Substitutions in a minibinder against a Sulfitobacter ferritin-like protein

The starting design was an 86-residue minibinder that laid two helices against a helical surface of its target, a ferritin-like domain-containing protein from Sulfitobacter. All structures and outcomes described here were computed, so they remain plausible predictions that no measurement has confirmed.

Target sequence: MLMNNFKEMYVAELQEARSLEAQLVKALPGMIDDVNEIDLKQVLEAHLTETQGHLERVEAILRRHEAASEEHKDHSMQRLVSEADKWAGMIEDRDQRDAGIIASAQRIEHYEMAVYGTLAAWAKQLGLGEDEKDLRAILTEEQAADHKLTVLAEKEINPLAT

Starting binder sequence: SEEEEEEILRLAMEFIESMRELWRADQEYEAAGGDDDIYESELFRAAMEFSLALSDPDVTPEELRAAIAAVNALRERIEEEEEALQ

In silico complex, binder last:
């Protein structure tokens, strides 16, 4: 599909963001099941709830634009989830596996931050203040989730994996 | 080749990190009282290049390296201006 204007590009990127959130909602339960440490399991469980909220908020933005939800699949998230599954399956030691799961989750969070920052910048350029506010709120939540994982990695998980 | 595919994946992750740092720098510039309109066109273009590059099945390592360098240069300029405001 060829895109003829910036608004169409913005909507397409929103559709990819919906796709990535839907994929993460689907993938997180399996990642949670693979986790050994209770604190990491709880952080990922809270993030699943947040991710469902992000999916709903992106879908609401798409409805404001009268855009279909399921047009543009995000292939980058598909690859990141596939790599996360592969890493978890390759690591036998439970403490090393938890460290791998954090690394995979943080790569996913970093990608989401890049995407939501992109969307916020585009919403600002388009003069879509309500969209921009929603997208920046999601970005802040993703930044907080990443910070929690960093703290867990440094204080609890990485020391046990060595 | 497998080495080329692995390099493209590594550069894609580096690009993601560069964009994350760009957005952090933009947020800090705004918080420091910077005029959020000055960099708007450059931030928009960086966001566009990121989206197009990550969705391009034919993207090359050279294209990714150039885009990353451009984003890092923009981030450094924003950080310098933010520092000058303090």
């Amino acid at each position: 599909m060829l895109m003829n204007n910036f608004k169409e590009m913005y909507v397409a990127e929103l559709q990819e963001a919906r796709s990535l959130e839907a994929q993460l909602v689907k993938a997180l339960p399996g990642m949670i099941d693979d986790v050994n440490e209770i604190d990491l399991k709880q952080v990922l469980e809270a993030h699943l709830t947040e991710t469902q909220g992000h999916l709903e908020r992106v879908e609401a933005i798409l409805r404001r634009h009268e855009a279909a939800s399921e047009e543009h699949k995000d292939h980058s998230m598909q690859r990141l989830v596939s790599e996360a599954d592969k890493w978890a399956g390759m690591i036998e030691d439970r403490d090393q596996r938890d460290a791998g799961i954090i690394a995979s989750a943080q790569r996913i969070e970093h990608y989401e931050m890049a995407v939501y920052g992109t969307l916020a910048a585009w919403a600002k350029q388009l003069g879509l203040g309500e969209d921009e506010k929603d997208l920046r709120a999601i970005l802040t939540e993703e930044q907080a989730a990443d910070h929690k994982l960093t703290v867990l990695a440094e204080k609890e998980i990485n020391p046990l994996a060595t | 080749s497998e080495e080329e595919e692995e390099e493209i994946l590594r550069l894609a992750m580096e690009f993601i990190e560069s964009m994350r740092e760009l957005w952090r720098a933009d947020q800090e510039y705004e918080a420091a009282g910077g005029d959020d309109d000055i960099y708007e066109s450059e931030l928009f273009r960086a966001a566009m290049e990121f989206s197009l590059a990550l969705s391009d099945p034919d993207v090359t390592p050279e294209e990714l390296r150039a885009a990353i360098a451009a984003v890092n240069a923009l981030r450094e300029r924003i950080e310098e201006e933010e520092e000058a405001l303090q």

On the binder's first helix, Ile16, Glu17 and Arg20 gathered around target His110, while Trp23 covered target Ala114, Gly117, Thr118 and Ala121. On its second helix, Phe44, Ala47 and Ser51 met target Trp122, and Asp36 paired with target Lys124. Each new design was compared with the best so far, the baseline.

The first design carried p.Arg24Lys and was predicted to strengthen binding. Arginine at this first-helix position had made no lasting contact, and lysine only grazed target Gln143. A salt bridge appeared between binder Asp26 and target Arg136, so the benefit may have been indirect. The substitution was kept.

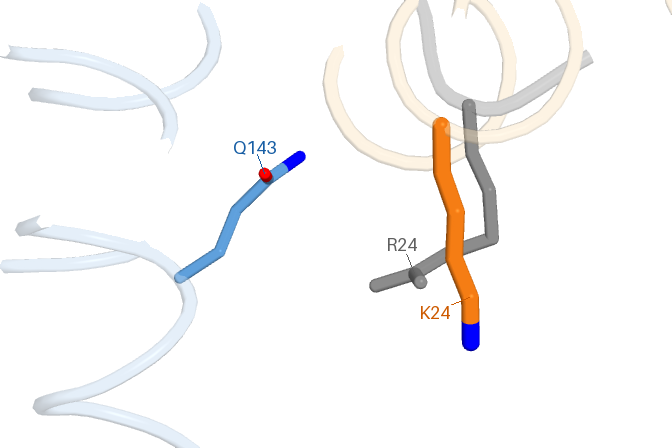
Close-up of p.Arg24Lys beside target Gln143, with the old side chain gray, the new one orange and target residues blue. In every panel, a dashed line is a polar contact in that particular model; the text follows the consensus of the predictions, so the two can differ.

On the second helix, p.Phe44Val outperformed the baseline in silico and was carried forward. Phenylalanine had rested against target Phe6, Trp122 and Gln125, whereas valine kept only Gln125, and the salt bridge from binder Asp26 disappeared. The smaller side chain may have fitted more easily, but the contacts alone did not explain the gain.

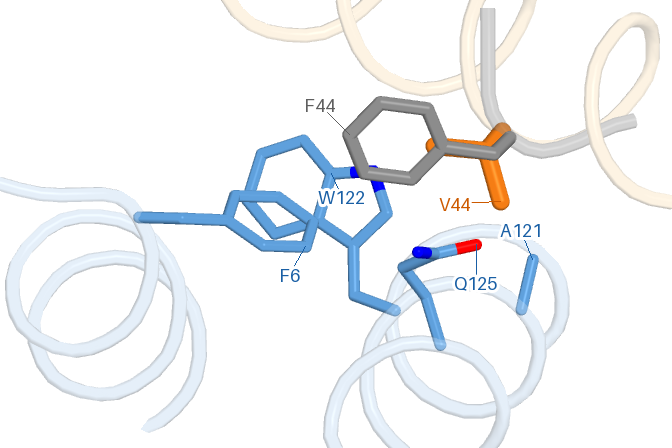
The p.Phe44Val substitution among target Phe6, Ala121, Trp122 and Gln125.

The next design combined p.Leu9Tyr with p.Glu17Ile and was predicted to weaken binding greatly. Binder Leu9 had leaned on target Arg79, and binder Glu17 had hydrogen-bonded to target His110. The variant could not be placed reliably. Isoleucine cannot make that side-chain bond, though the bulkier tyrosine could also have been responsible.

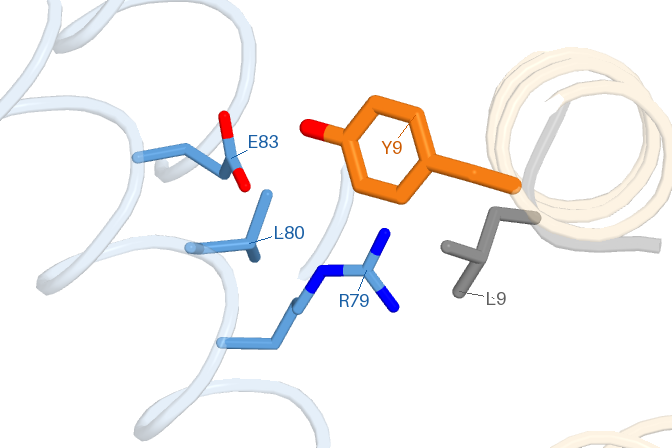
The p.Leu9Tyr substitution near target Arg79, Leu80 and Glu83.

Together, p.Ile16Val and p.Glu40Pro underperformed by a wide margin in silico. Valine retained isoleucine's contacts with target His110 and Tyr111, but proline lost glutamate's packing against target Lys124. The binder shifted, and its Asp37 lost a salt bridge to the same lysine. Proline may have distorted the second helix, although its effect was not isolated.

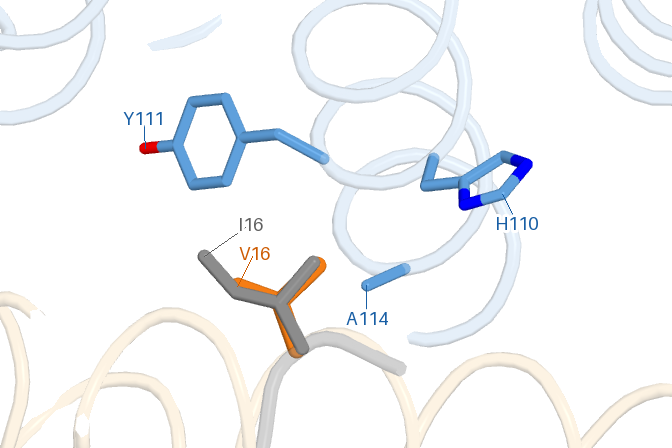
The p.Ile16Val substitution against target His110, Tyr111 and Ala114.

The single substitution p.Gln27Thr was predicted to be deleterious. Glutamine had reached from the first helix to hydrogen-bond with target Gln143, while threonine found no stable partner. Although also polar, it was probably too short to span the gap.

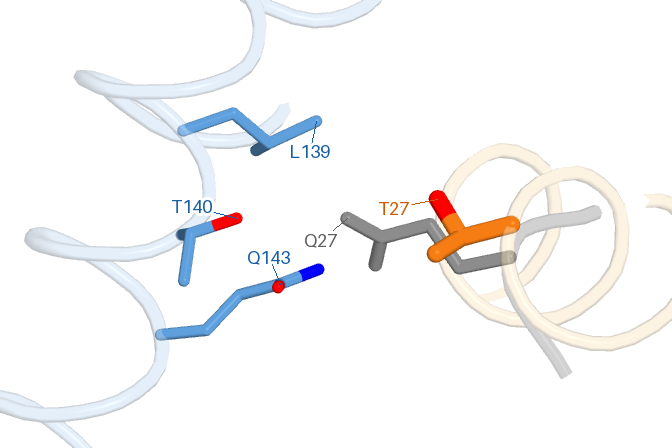
The p.Gln27Thr substitution facing target Leu139, Thr140 and Gln143.

With p.Ile16Leu alone, predicted binding weakened sharply. Isoleucine had nestled against target His110 and Tyr111, and the leucine design had no dependable placement. These side chains match in size and differ in where they branch, which suggested that this patch was sensitive to shape as well as hydrophobicity.

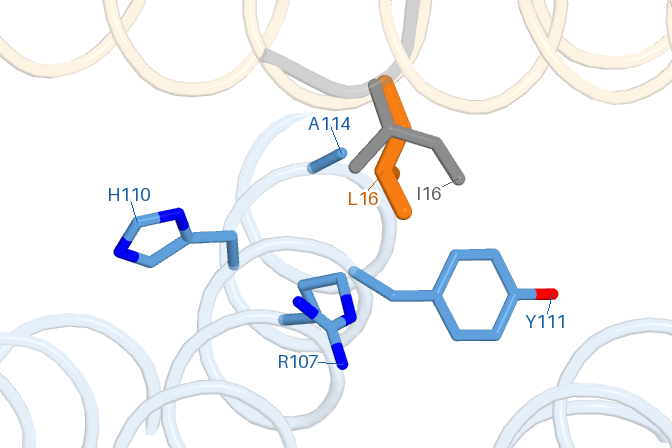
The p.Ile16Leu variant laid onto the earlier design's pose, with target Arg107, His110, Tyr111 and Ala114.

A design pairing p.Glu17Leu with p.Asp36Tyr fell far below the baseline in silico. The glutamate had hydrogen-bonded to target His110, while the aspartate by then only brushed target Lys124. The new binding arrangement was uncertain. Loss of the histidine bond was again a possible cause, but so was the added aromatic ring.

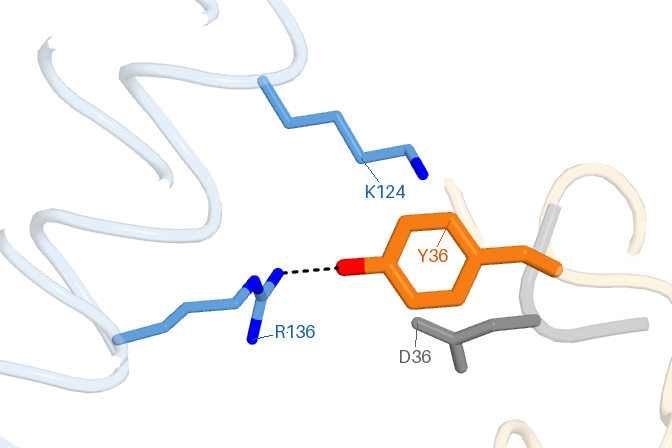
The p.Asp36Tyr substitution near target Lys124 and Arg136.

The combination of p.Trp23Asn and p.Ala47Thr was predicted to be strongly deleterious. Tryptophan had covered the patch around target Gly117, and alanine had sat against target Thr118 and Trp122. No trustworthy pose emerged. Asparagine may have offered too little surface, threonine too much bulk, or both.

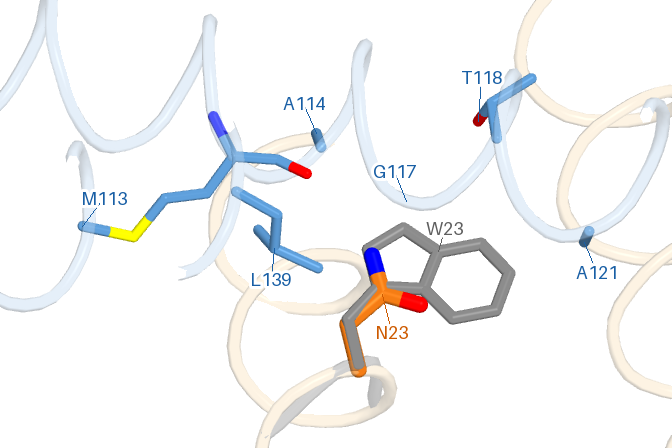
The p.Trp23Asn variant laid onto the earlier design's pose, with target Ala114, Gly117, Thr118 and Ala121.

Next came p.Glu40Ala with p.Val44Glu, which greatly underperformed in silico. Binder position 40 left target Lys124 and only skimmed target Gln125, while position 44 kept Gln125 and added target Phe6. Binder Asp37 lost its salt bridge, and binder Leu54 parted from target Tyr111. A charge beside the nonpolar ring of Phe6 may have been costly, though the two effects could not be separated.

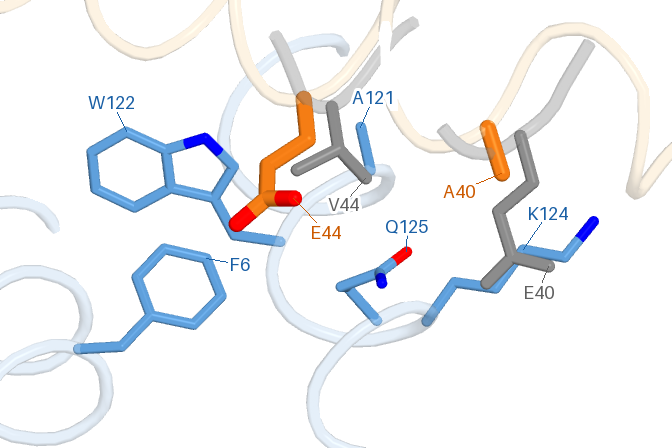
The p.Val44Glu and p.Glu40Ala substitutions with target Phe6, Trp122, Lys124 and Gln125.

Introducing p.Glu17His and p.Met48Arg was predicted to weaken binding severely. Histidine lost glutamate's hold on target His110, and arginine kept methionine's contact with target Met9 but not Phe6. Binder Glu30 gained a salt bridge to target Lys124 as binder Asp37 and Glu40 let go of it, and binder Leu9 left target Arg79. Either the missing hydrogen bond or a charge on a hydrophobic patch could have contributed.

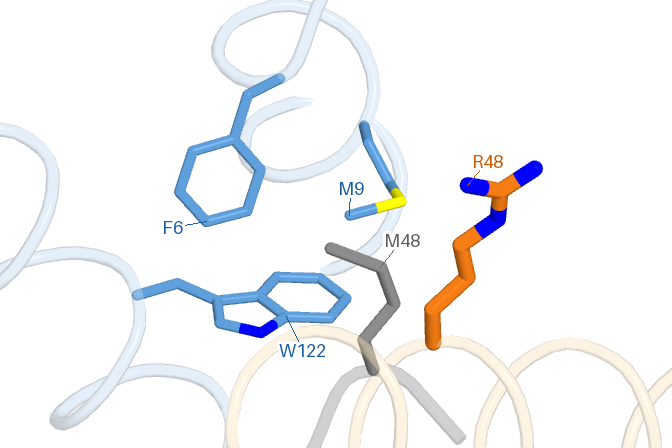
The p.Met48Arg substitution beside target Phe6, Met9 and Trp122.

The design with p.Trp23Phe and p.Asp36Asn was predicted to be beneficial and became the baseline. Phenylalanine still covered target Ala114, Gly117 and Thr118, but gave up tryptophan's hydrogen bond to the Ala114 backbone and left target Ala121 to binder Leu43. Asparagine turned a glancing contact with target Lys124 into a hydrogen bond. Binder Met19 lost its packing and binder Asp37 its salt bridge. The smaller ring or the new bond may have helped, but neither could be credited alone.

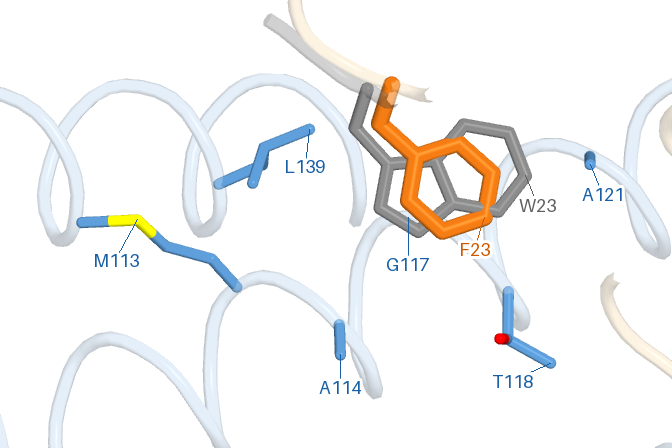
The p.Trp23Phe substitution over target Ala114, Gly117, Thr118 and Ala121.

Against that baseline, p.Glu30Leu underperformed heavily in silico. This first-helix glutamate had been forming a salt bridge with target Lys124, and leucine made no persistent contact. Binder Leu43 also left target Ala121, and binder Val44 lost a backbone hydrogen bond to target Trp122. The charge pair may therefore have helped seat both helices.

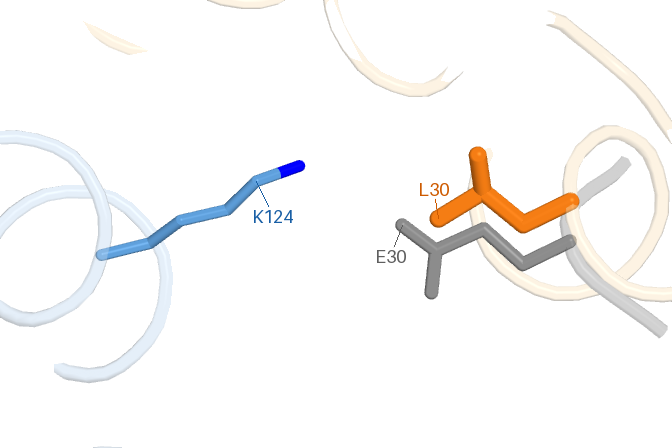
The p.Glu30Leu substitution beside target Lys124.

Trimming the second helix with p.Ala47Gly was predicted to strengthen binding, and the change was retained. Alanine had pressed against target Thr118 and Trp122, which glycine touched only lightly. Binder Met19 regained target Ala114 and binder Val44 settled against Trp122, although binder Leu43 lost target Ala121. Glycine usually costs helix stability, but removing the methyl group may have let its neighbours fit better.

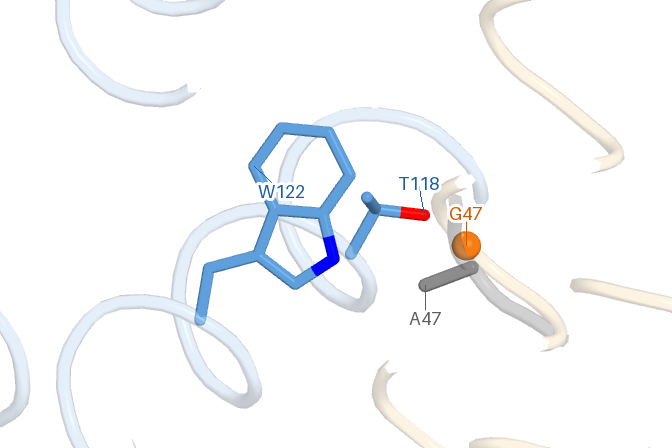
The p.Ala47Gly substitution opposite target Thr118 and Trp122.

Back on the first helix, p.Met19Thr was predicted to be highly deleterious. Threonine contacted target Ala114 as methionine had, but binder Phe23 lost its own contact with that alanine. A short, branched, polar residue may have disturbed packing that the flexible methionine allowed.

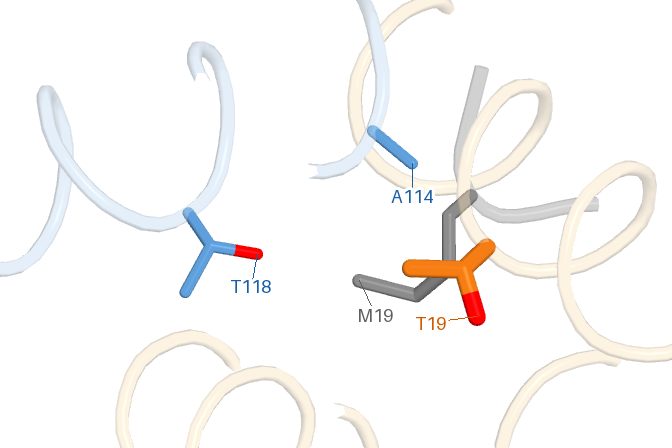
The p.Met19Thr substitution near target Ala114 and Thr118.

The substitution p.Arg20Ile was predicted to be neutral and was not adopted. Isoleucine lay against target His110 and Met113, just as arginine had. Binder Leu43 recovered target Ala121, while binder Met19 and Glu40 lost their packing. The positive charge appeared dispensable here.

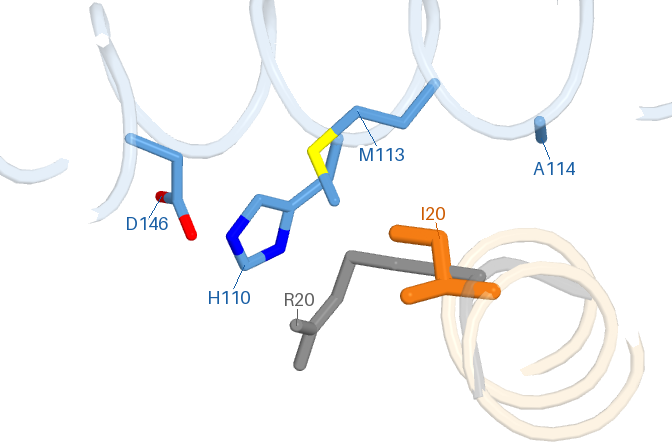
The p.Arg20Ile substitution with target His110, Met113, Ala114 and Asp146.

A design bearing p.Phe23Gln underperformed the baseline in silico. Glutamine hydrogen-bonded to the backbone of target Ala114 and still met Gly117, but lost the ring's packing against Ala114 and Thr118. Among several rearrangements elsewhere, binder Gln27 lost its bond to target Gln143. Broad coverage of these small target residues seemed to matter more than the backbone bond.

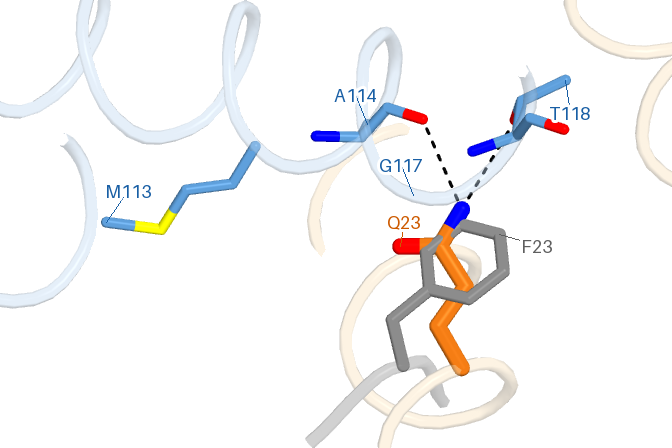
The p.Phe23Gln substitution over target Met113, Ala114, Gly117 and Thr118.

With p.Arg20Ala, the design outperformed the baseline in silico and replaced it. Alanine preserved the contacts with target His110 and Met113. Farther along the helix, binder Asp26 paired with target Arg136, and binder Gln27 added packing against target Leu139 and a hydrogen bond to target Thr140. Since isoleucine had removed the charge without benefit, alanine's small size or its preference for helices was the likelier explanation.

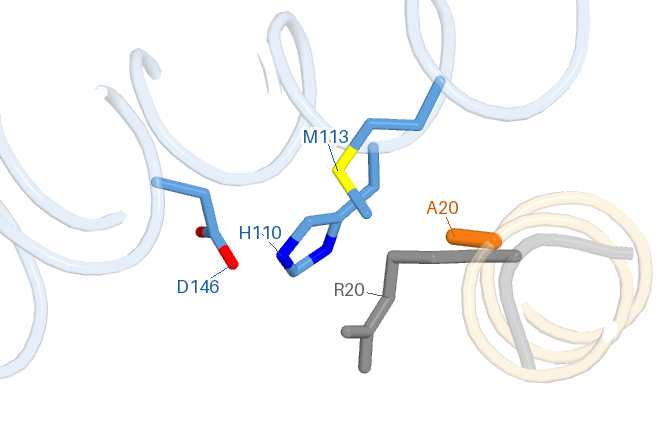
The p.Arg20Ala substitution beside target His110, Met113 and Asp146.

Combining p.Glu40Gly with p.Phe50Leu left predicted binding about the same, and neither was kept. Glycine lost glutamate's packing and salt bridge with target Lys124, which paired with binder Glu30 instead. Leucine only grazed target Ala114, where phenylalanine had engaged both it and Tyr111. Binder Ser51 and Leu54 also lost packing. The replacement salt bridge may have compensated, but the contacts did not fully explain this tolerance.

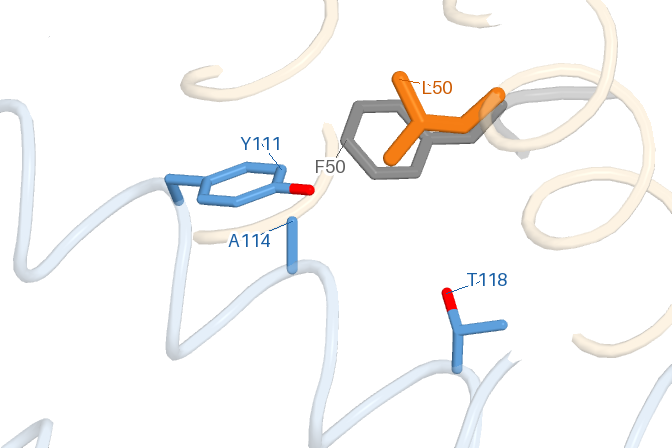
The p.Phe50Leu substitution near target Tyr111, Ala114 and Thr118.

The best design overall therefore carried p.Arg20Ala, p.Trp23Phe, p.Arg24Lys, p.Asp36Asn, p.Phe44Val and p.Ala47Gly. It far outperformed the starting design in silico, and its interface was modelled with confidence.

Final binder sequence: SEEEEEEILRLAMEFIESMAELFKADQEYEAAGGDNDIYESELVRAGMEFSLALSDPDVTPEELRAAIAAVNALRERIEEEEEALQ

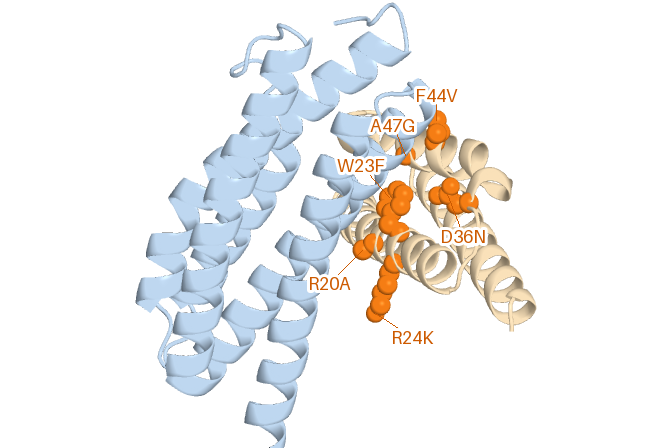
The whole final complex, with the target pale blue, the binder pale orange and side chains that differ from the start as orange spheres.

Against this target, the predictions favored a closely fitted nonpolar centre. That meant binder Ile16 on target His110 and Tyr111, binder Met19 on target Ala114, and an aromatic ring at binder position 23 over target Gly117 and Thr118. Smaller side chains did better nearby, with alanine at binder position 20 and, facing target Trp122, valine at 44 and glycine at 47.

Around that centre, they favored polar residues with enough reach, notably binder Gln27 toward target Thr140 and Gln143, and binder Glu30 toward target Lys124 or, in the final complex, Arg136. Lysine was preferred to arginine at binder position 24. Keeping binder Glu17 on target His110 and binder Asn36 on target Lys124 also looked sensible, though that evidence came only from paired substitutions.

The predictions argued against leucine at binder positions 16 and 30, threonine at 19 and 27, and a polar amide in place of the ring at 23. Less certainly, they discouraged proline in the second helix and charges at binder positions 44 and 48, beside the target's hydrophobic Phe6 and Met9.